Design review of a minibinder against a Clostridium phage metallopeptidase domain

One histidine on the target lies where a strand and a helix of the binder meet, and it touches both. The target is a phage metallopeptidase domain-containing protein from Clostridium, possibly a single domain of it, and the binder is a 72-residue miniprotein. All structures and outcomes here are computed, and none has been confirmed by experiment.

Target sequence: MNIIINNQNIITNNQINRVVKLTKFKDLDNTKLLVLEKKANIFQVNKIIYYINFLETHNCEGLYHQGKDFVILKLYNLDGNTEDKRLYGMGVLLHELKHRDDLMLNGMTTEISADNYAKKFLNNNSNVIKGILKLKNEWEVEEF

Starting binder: QEYNFIVVVGQFFYRAIKENPEKVERVLRENIEKLREVLEEYGDELSEKEKELIEDLIDIFESILEQYIGAV

Co-folded model of the target and the binder:
């Protein structure tokens, strides 16, 4: 994936790329990803820092824009500690990438399709993902 | 040139739009305005990739306004 911004304090680019490689989703090299770790977004241009308010809602964790082939991931909207955000943030990313795959293959997508994929993927690959994301606890994801 | 403008947002964003569409519209328009100001004031100092990112974010926010709020 083309990761445009990620401060990597929660999920690293390497962790993202290794999990995404397991998905077998096609043609992701140019798919854009913006990872937002903090509510007050900092946008830096030539040593000038700008604050851009990216949808100040508590309930939006991510989106996919088909025309731009662009994913936004809002880690600050997720509850829990850093490990929780890593696990569920990856779930949100998988959810949005399933929307992309559904649109590419079928011309349509649903929230049910994306949620079921993300849950199944995280649960079926739990040992490998535990290693990649450096998670200490066992889990079973029941909702996305 | 026609662009795909299908934006798929999370379930909770739908709820925010339904509960207070005026607030969501105001936040989106403020973001667009700020991004356009950066292009206008600092356009000559931006790389092509930085300009593309800003333009993409503007387009994404405008797509949300059009698709979910009907404000275009």

That histidine is the target's H65. The binder's strand pairs with the target's backbone beside it, while the binder's three helices cover the neighbouring surface. Every mutation is in the binder, and each mutant is compared with the current lead, initially the starting design.

The first mutant combines A16→G and F61→N. A16, in helix 1, touches the target's T57, and F61, in helix 3, rests on the target's F54. This variant is predicted to bind worse. It has no reliable placement on the target. Glycine may loosen the helix and asparagine gives up an aromatic contact, but their effects cannot be separated.

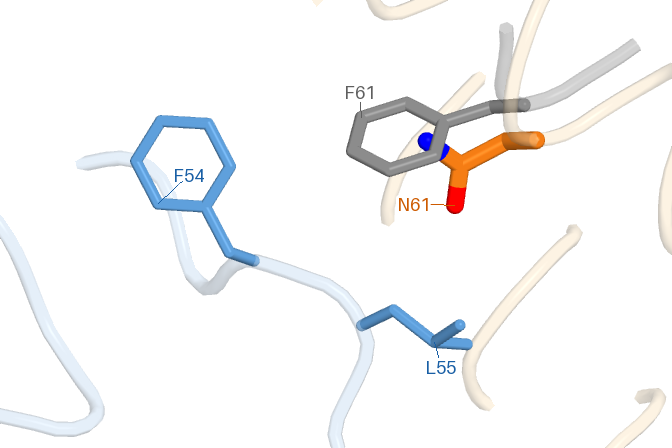
F61→N near the target's F54 and L55, with the old side chain gray, the new one orange and target residues blue. Dashes in these pictures mark polar contacts in a single prediction; the text counts only contacts that most of the models share.

F61→E changes that same neighbour of the target's F54 on its own. Bearing this substitution, the binder is expected to bind less strongly. Its position is again uncertain. Both polar replacements are consistent with a site that prefers a hydrophobic side chain.

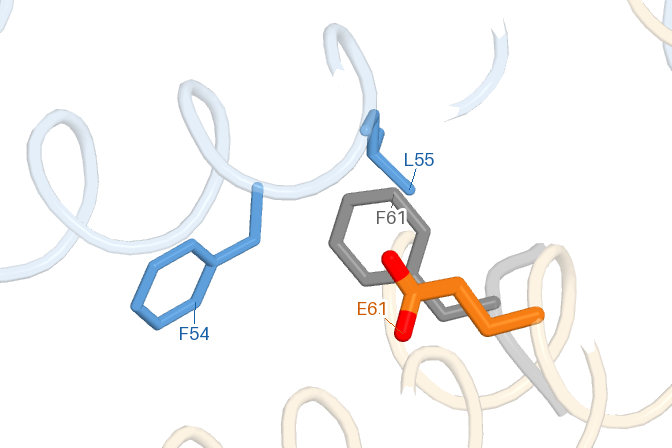
F61→E near the target's F54 and L55.

E52→K and I60→M come together in helix 3. E52 forms a salt bridge with the target's K32, and I60 sits against the target's L63, H65 and F70. With these mutations, the modelled binder may well bind far less avidly. No dependable complex emerges. Lysine would face a like charge, and flexible methionine may fit less snugly, so either could contribute.

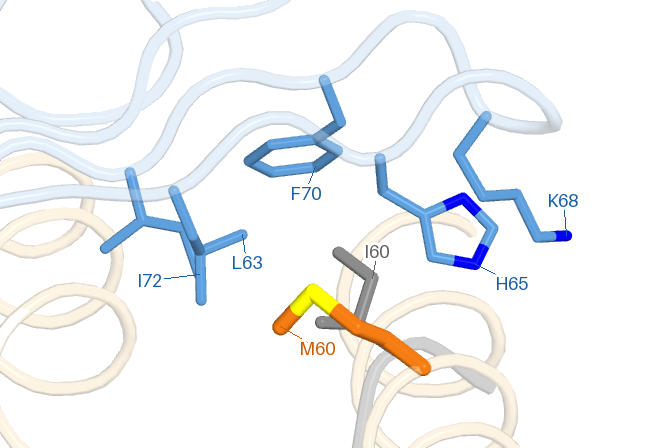
I60→M laid onto the earlier pose, near the target's L63, H65 and F70.

I60→T alters only the residue against the target's L63, H65 and F70. Per the model, binding moves sharply downward. The arrangement cannot be trusted. Threonine keeps isoleucine's branching but is smaller and polar, which probably suits this largely nonpolar patch poorly.

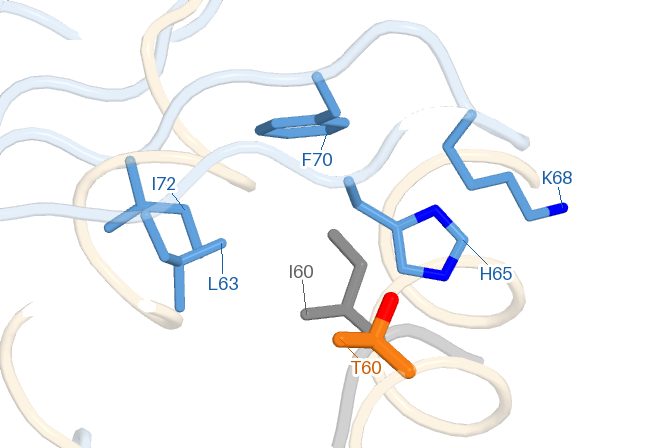
I60→T laid onto the earlier pose, near the target's L63, H65 and F70.

S63→T replaces the helix 3 serine that hydrogen-bonds to the target's H65. The prediction is much worse binding, with no clear docking position. Since the hydroxyl survives, the added methyl may crowd the histidine or turn the hydroxyl away.

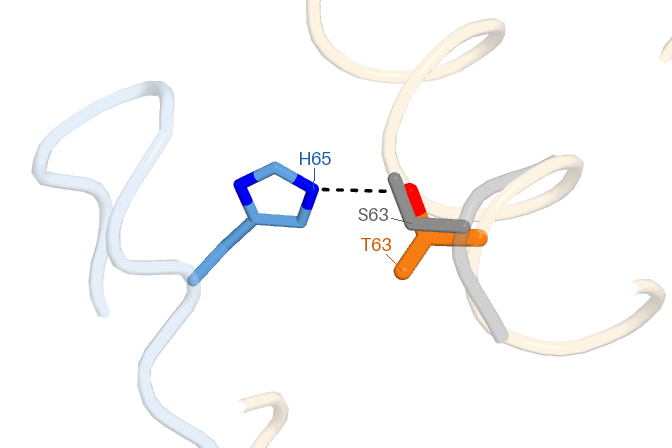
S63→T beside the target's H65.

D56→Y changes a helix 3 aspartate that forms salt bridges with the target's K32 and K68 and touches its F70. The mutant is computed to bind far less strongly, and its placement is unresolved. Losing the negative charge between the lysines is a likely cause, perhaps compounded by the ring's bulk.

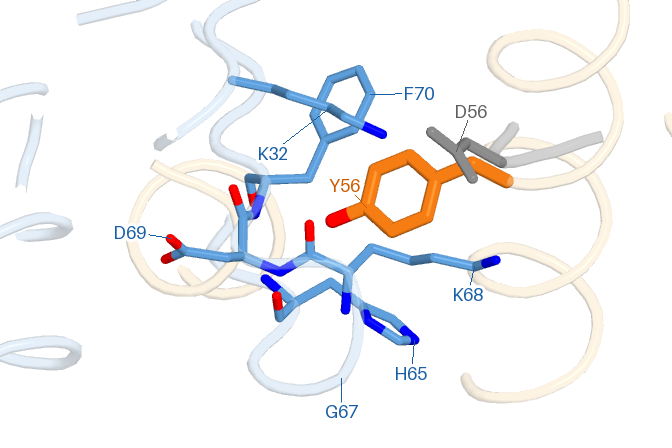
D56→Y laid onto the earlier pose, near the target's K32, K68 and F70.

F12→R is paired with L57→I. F12, in helix 1, lies against the target's N59 and E61, while L57, in helix 3, grazes the target's L34, F70 and I72. The pair is expected to bind less avidly. R12 keeps its neighbours and adds a salt bridge to the target's E61, and I57 reaches the target's I48. However, the binder's Y42 loses I48, and its E45 loses a backbone hydrogen bond with the target's N46. Disturbed helix packing may outweigh the new bridge, though neither mutation is isolated.

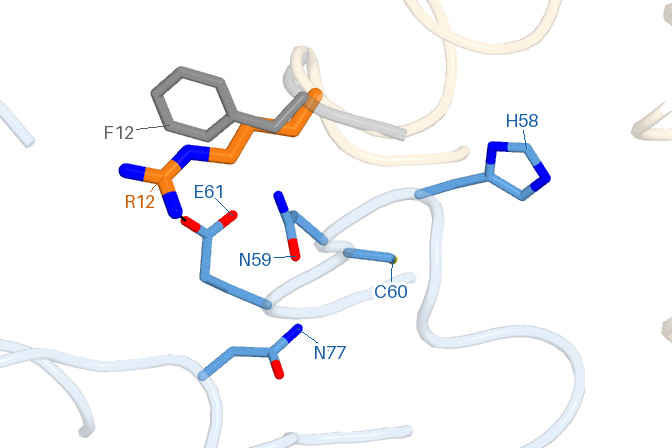
F12→R near the target's N59 and E61.

E52→Y changes just the salt-bridge partner of the target's K32. Modelled binding falls steeply, and no credible pose is found. Both replacements tried here remove the acid, suggesting that charge pairing matters.

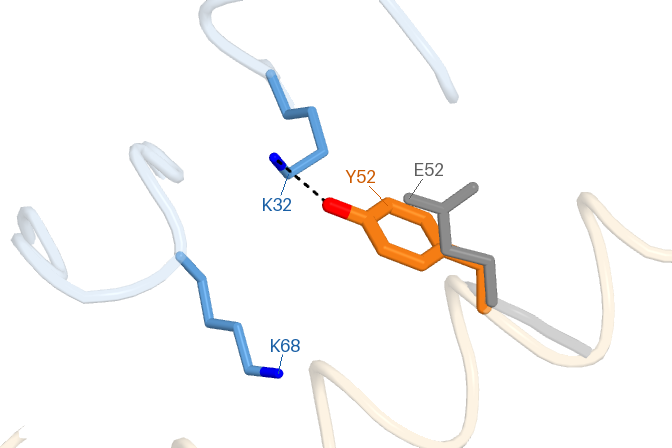
E52→Y near the target's K32 and K68.

The next mutant carries I6→V and S63→P. I6, just before the strand, shares a backbone hydrogen bond with the target's Q66, and S63 bonds to the target's H65. It is predicted to bind much worse, with no settled position. Proline removes the hydroxyl and tends to kink helices, making it the likelier cause, but valine is untested alone.

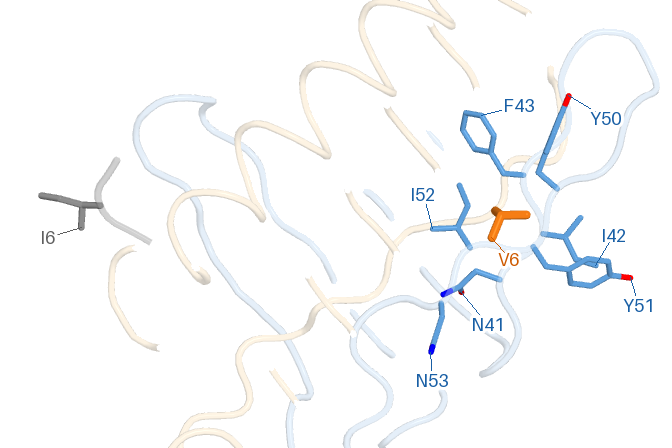
I6→V laid onto the earlier pose, with the target's I42, F43, Y50 and I52 among the residues drawn.

I54→A trims a helix 3 residue that has no consistent contact with the target. With alanine, the binder is predicted to bind more strongly, and this becomes the current lead. A54 makes no steady contact either. Elsewhere, the binder's F12 gains the target's T57, its F12 and F13 gain backbone hydrogen bonds with the target's E61, and F13 leaves the target's C60. The benefit looks indirect, perhaps because a smaller, helix-favouring residue lets the binder settle differently.

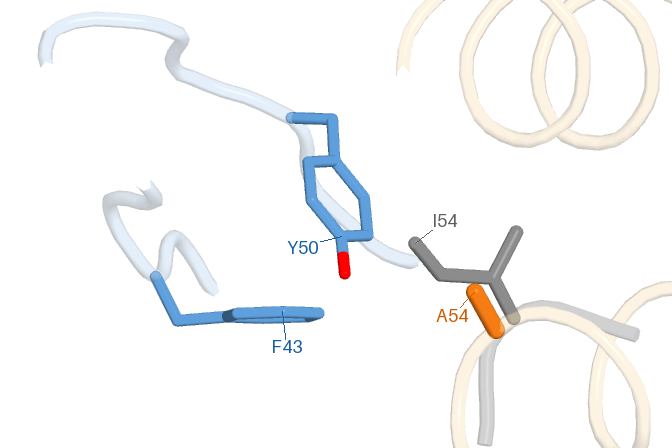
I54→A near the target's F43 and Y50.

I64→F enlarges a helix 3 residue that only brushes the target's F54 and L63. The modelled binder may well bind far less avidly. It cannot be placed with confidence. A light contact need not mean spare room, and the ring may crowd the interface or the binder's core.

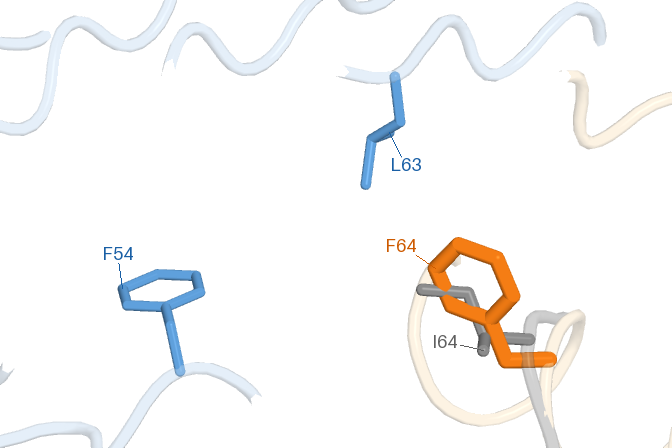
I64→F near the target's F54 and L63.

V8→I lengthens a strand residue that pairs its backbone with the target's Y64 and touches its H99. Per the model, binding moves upward, and the mutation joins the current lead. I8 has the same partners, so the contacts do not explain the gain. Plausibly the extra carbon fills the space by H99 while the branched shape still suits a strand.

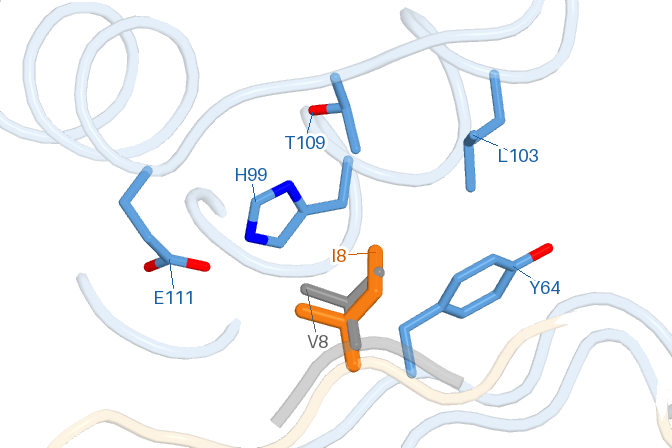
V8→I near the target's Y64, H99 and L103.

Y3→P comes with G10→S. Y3 lies in a loop with no lasting target contact, and G10, just after the strand, makes a backbone hydrogen bond with the target's G62. This variant is predicted to bind worse. P3 stays clear, while S10 keeps the bond and presses against the target's E61 and G62. The binder's F61 regains the target's F54, but its F12 loses the backbone bond to the target's E61. Serine may crowd this close approach, although proline's share is unknown.

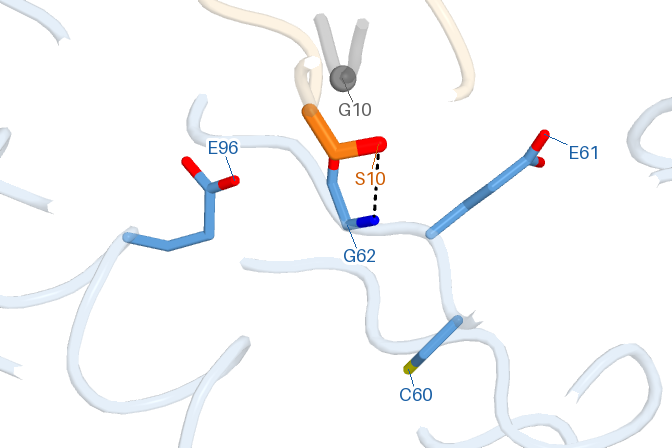
G10→S near the target's E61 and G62.

F13→M is combined with V27→I. In the current lead, F13 in helix 1 touches the target's F54 and makes a backbone hydrogen bond with its E61, while V27 in helix 2 has no steady contact. The mutant is computed to bind more strongly, and both mutations are carried forward. M13 keeps those contacts and adds the target's L55, I27 reaches the target's N53, and the binder's A54 now meets the target's F43. Flexible methionine and longer isoleucine may follow this loop more closely, but the credit belongs to the pair.

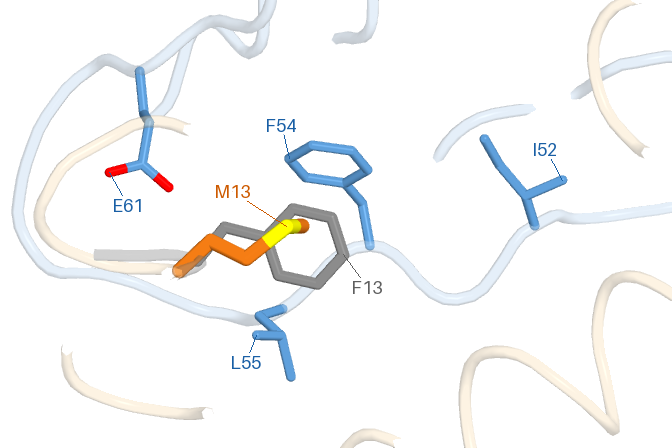
F13→M near the target's F54, L55 and E61.

I8→R changes the strand residue beside the target's Y64 and H99. With arginine, the binder is expected to bind far less avidly, and no reliable complex forms in the model. The site accommodates valine and isoleucine, so a long, charged side chain probably fits badly despite the target's nearby glutamates.

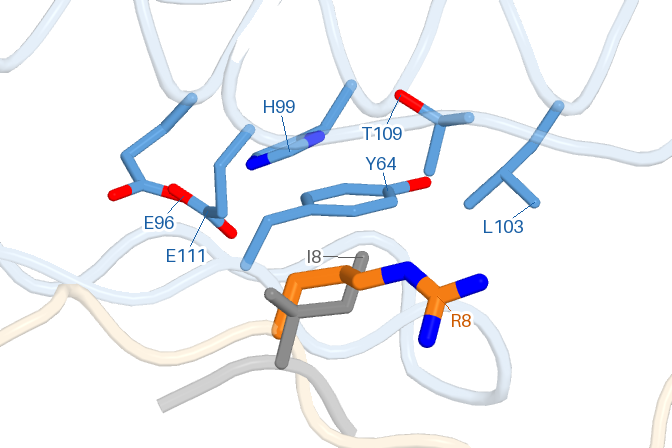
I8→R near the target's Y64, E96, H99 and E111.

D56→S shortens the aspartate that bridges the target's K32 and K68 and touches its F70. Modelled binding drops sharply, leaving the pose in doubt. Small serine and large tyrosine both fare badly here, which points to the lost charge more than to size.

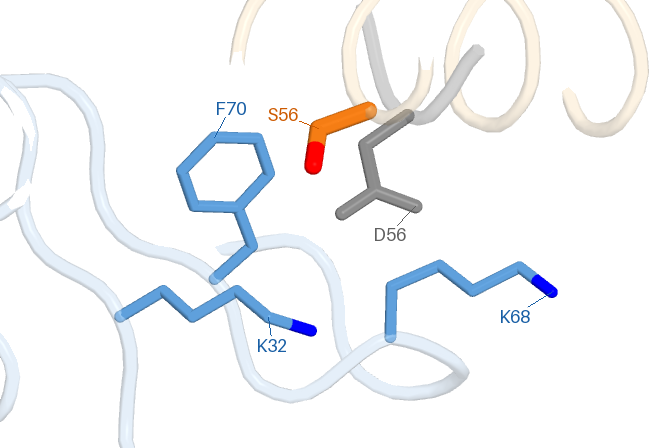
D56→S near the target's K32, K68 and F70.

The best design carries V8→I, F13→M, V27→I and I54→A. It is predicted to bind far better than the start, with a confidently modelled interface.

Final binder: QEYNFIVIVGQFMYRAIKENPEKVERILRENIEKLREVLEEYGDELSEKEKELAEDLIDIFESILEQYIGAV

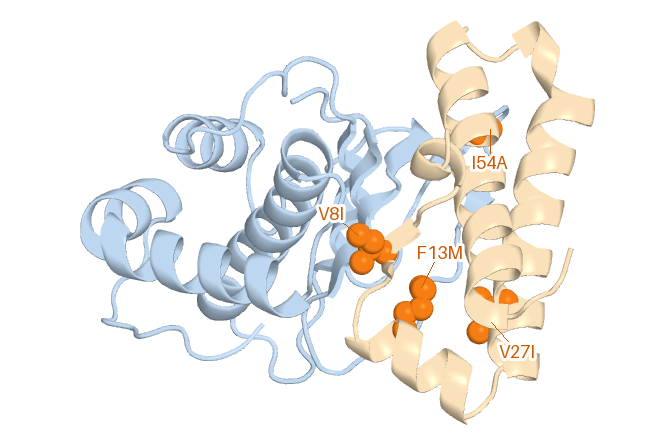
The final complex, with the target pale blue, the binder pale orange and side chains that differ from the start as orange spheres.

The predictions favor a binder whose backbone pairs with the target's G62, Y64 and Q66, with isoleucine at binder position 8 against the target's H99. Helix 3 should offer acids at 52 and 56 to the target's K32 and K68, isoleucine at 60 to its H65 and F70, and serine at 63 to H65. A hydrophobic residue at binder position 61 and alanine at 54 are preferred, as is the M13 and I27 pair along the target's loop from N53 to L55. The binder's G10 and F12 are worth keeping, though each was only changed alongside another residue. The predictions argue against removing either acid, putting polar residues at 60 or 61, adding bulk at 63 or 64, and placing arginine at 8.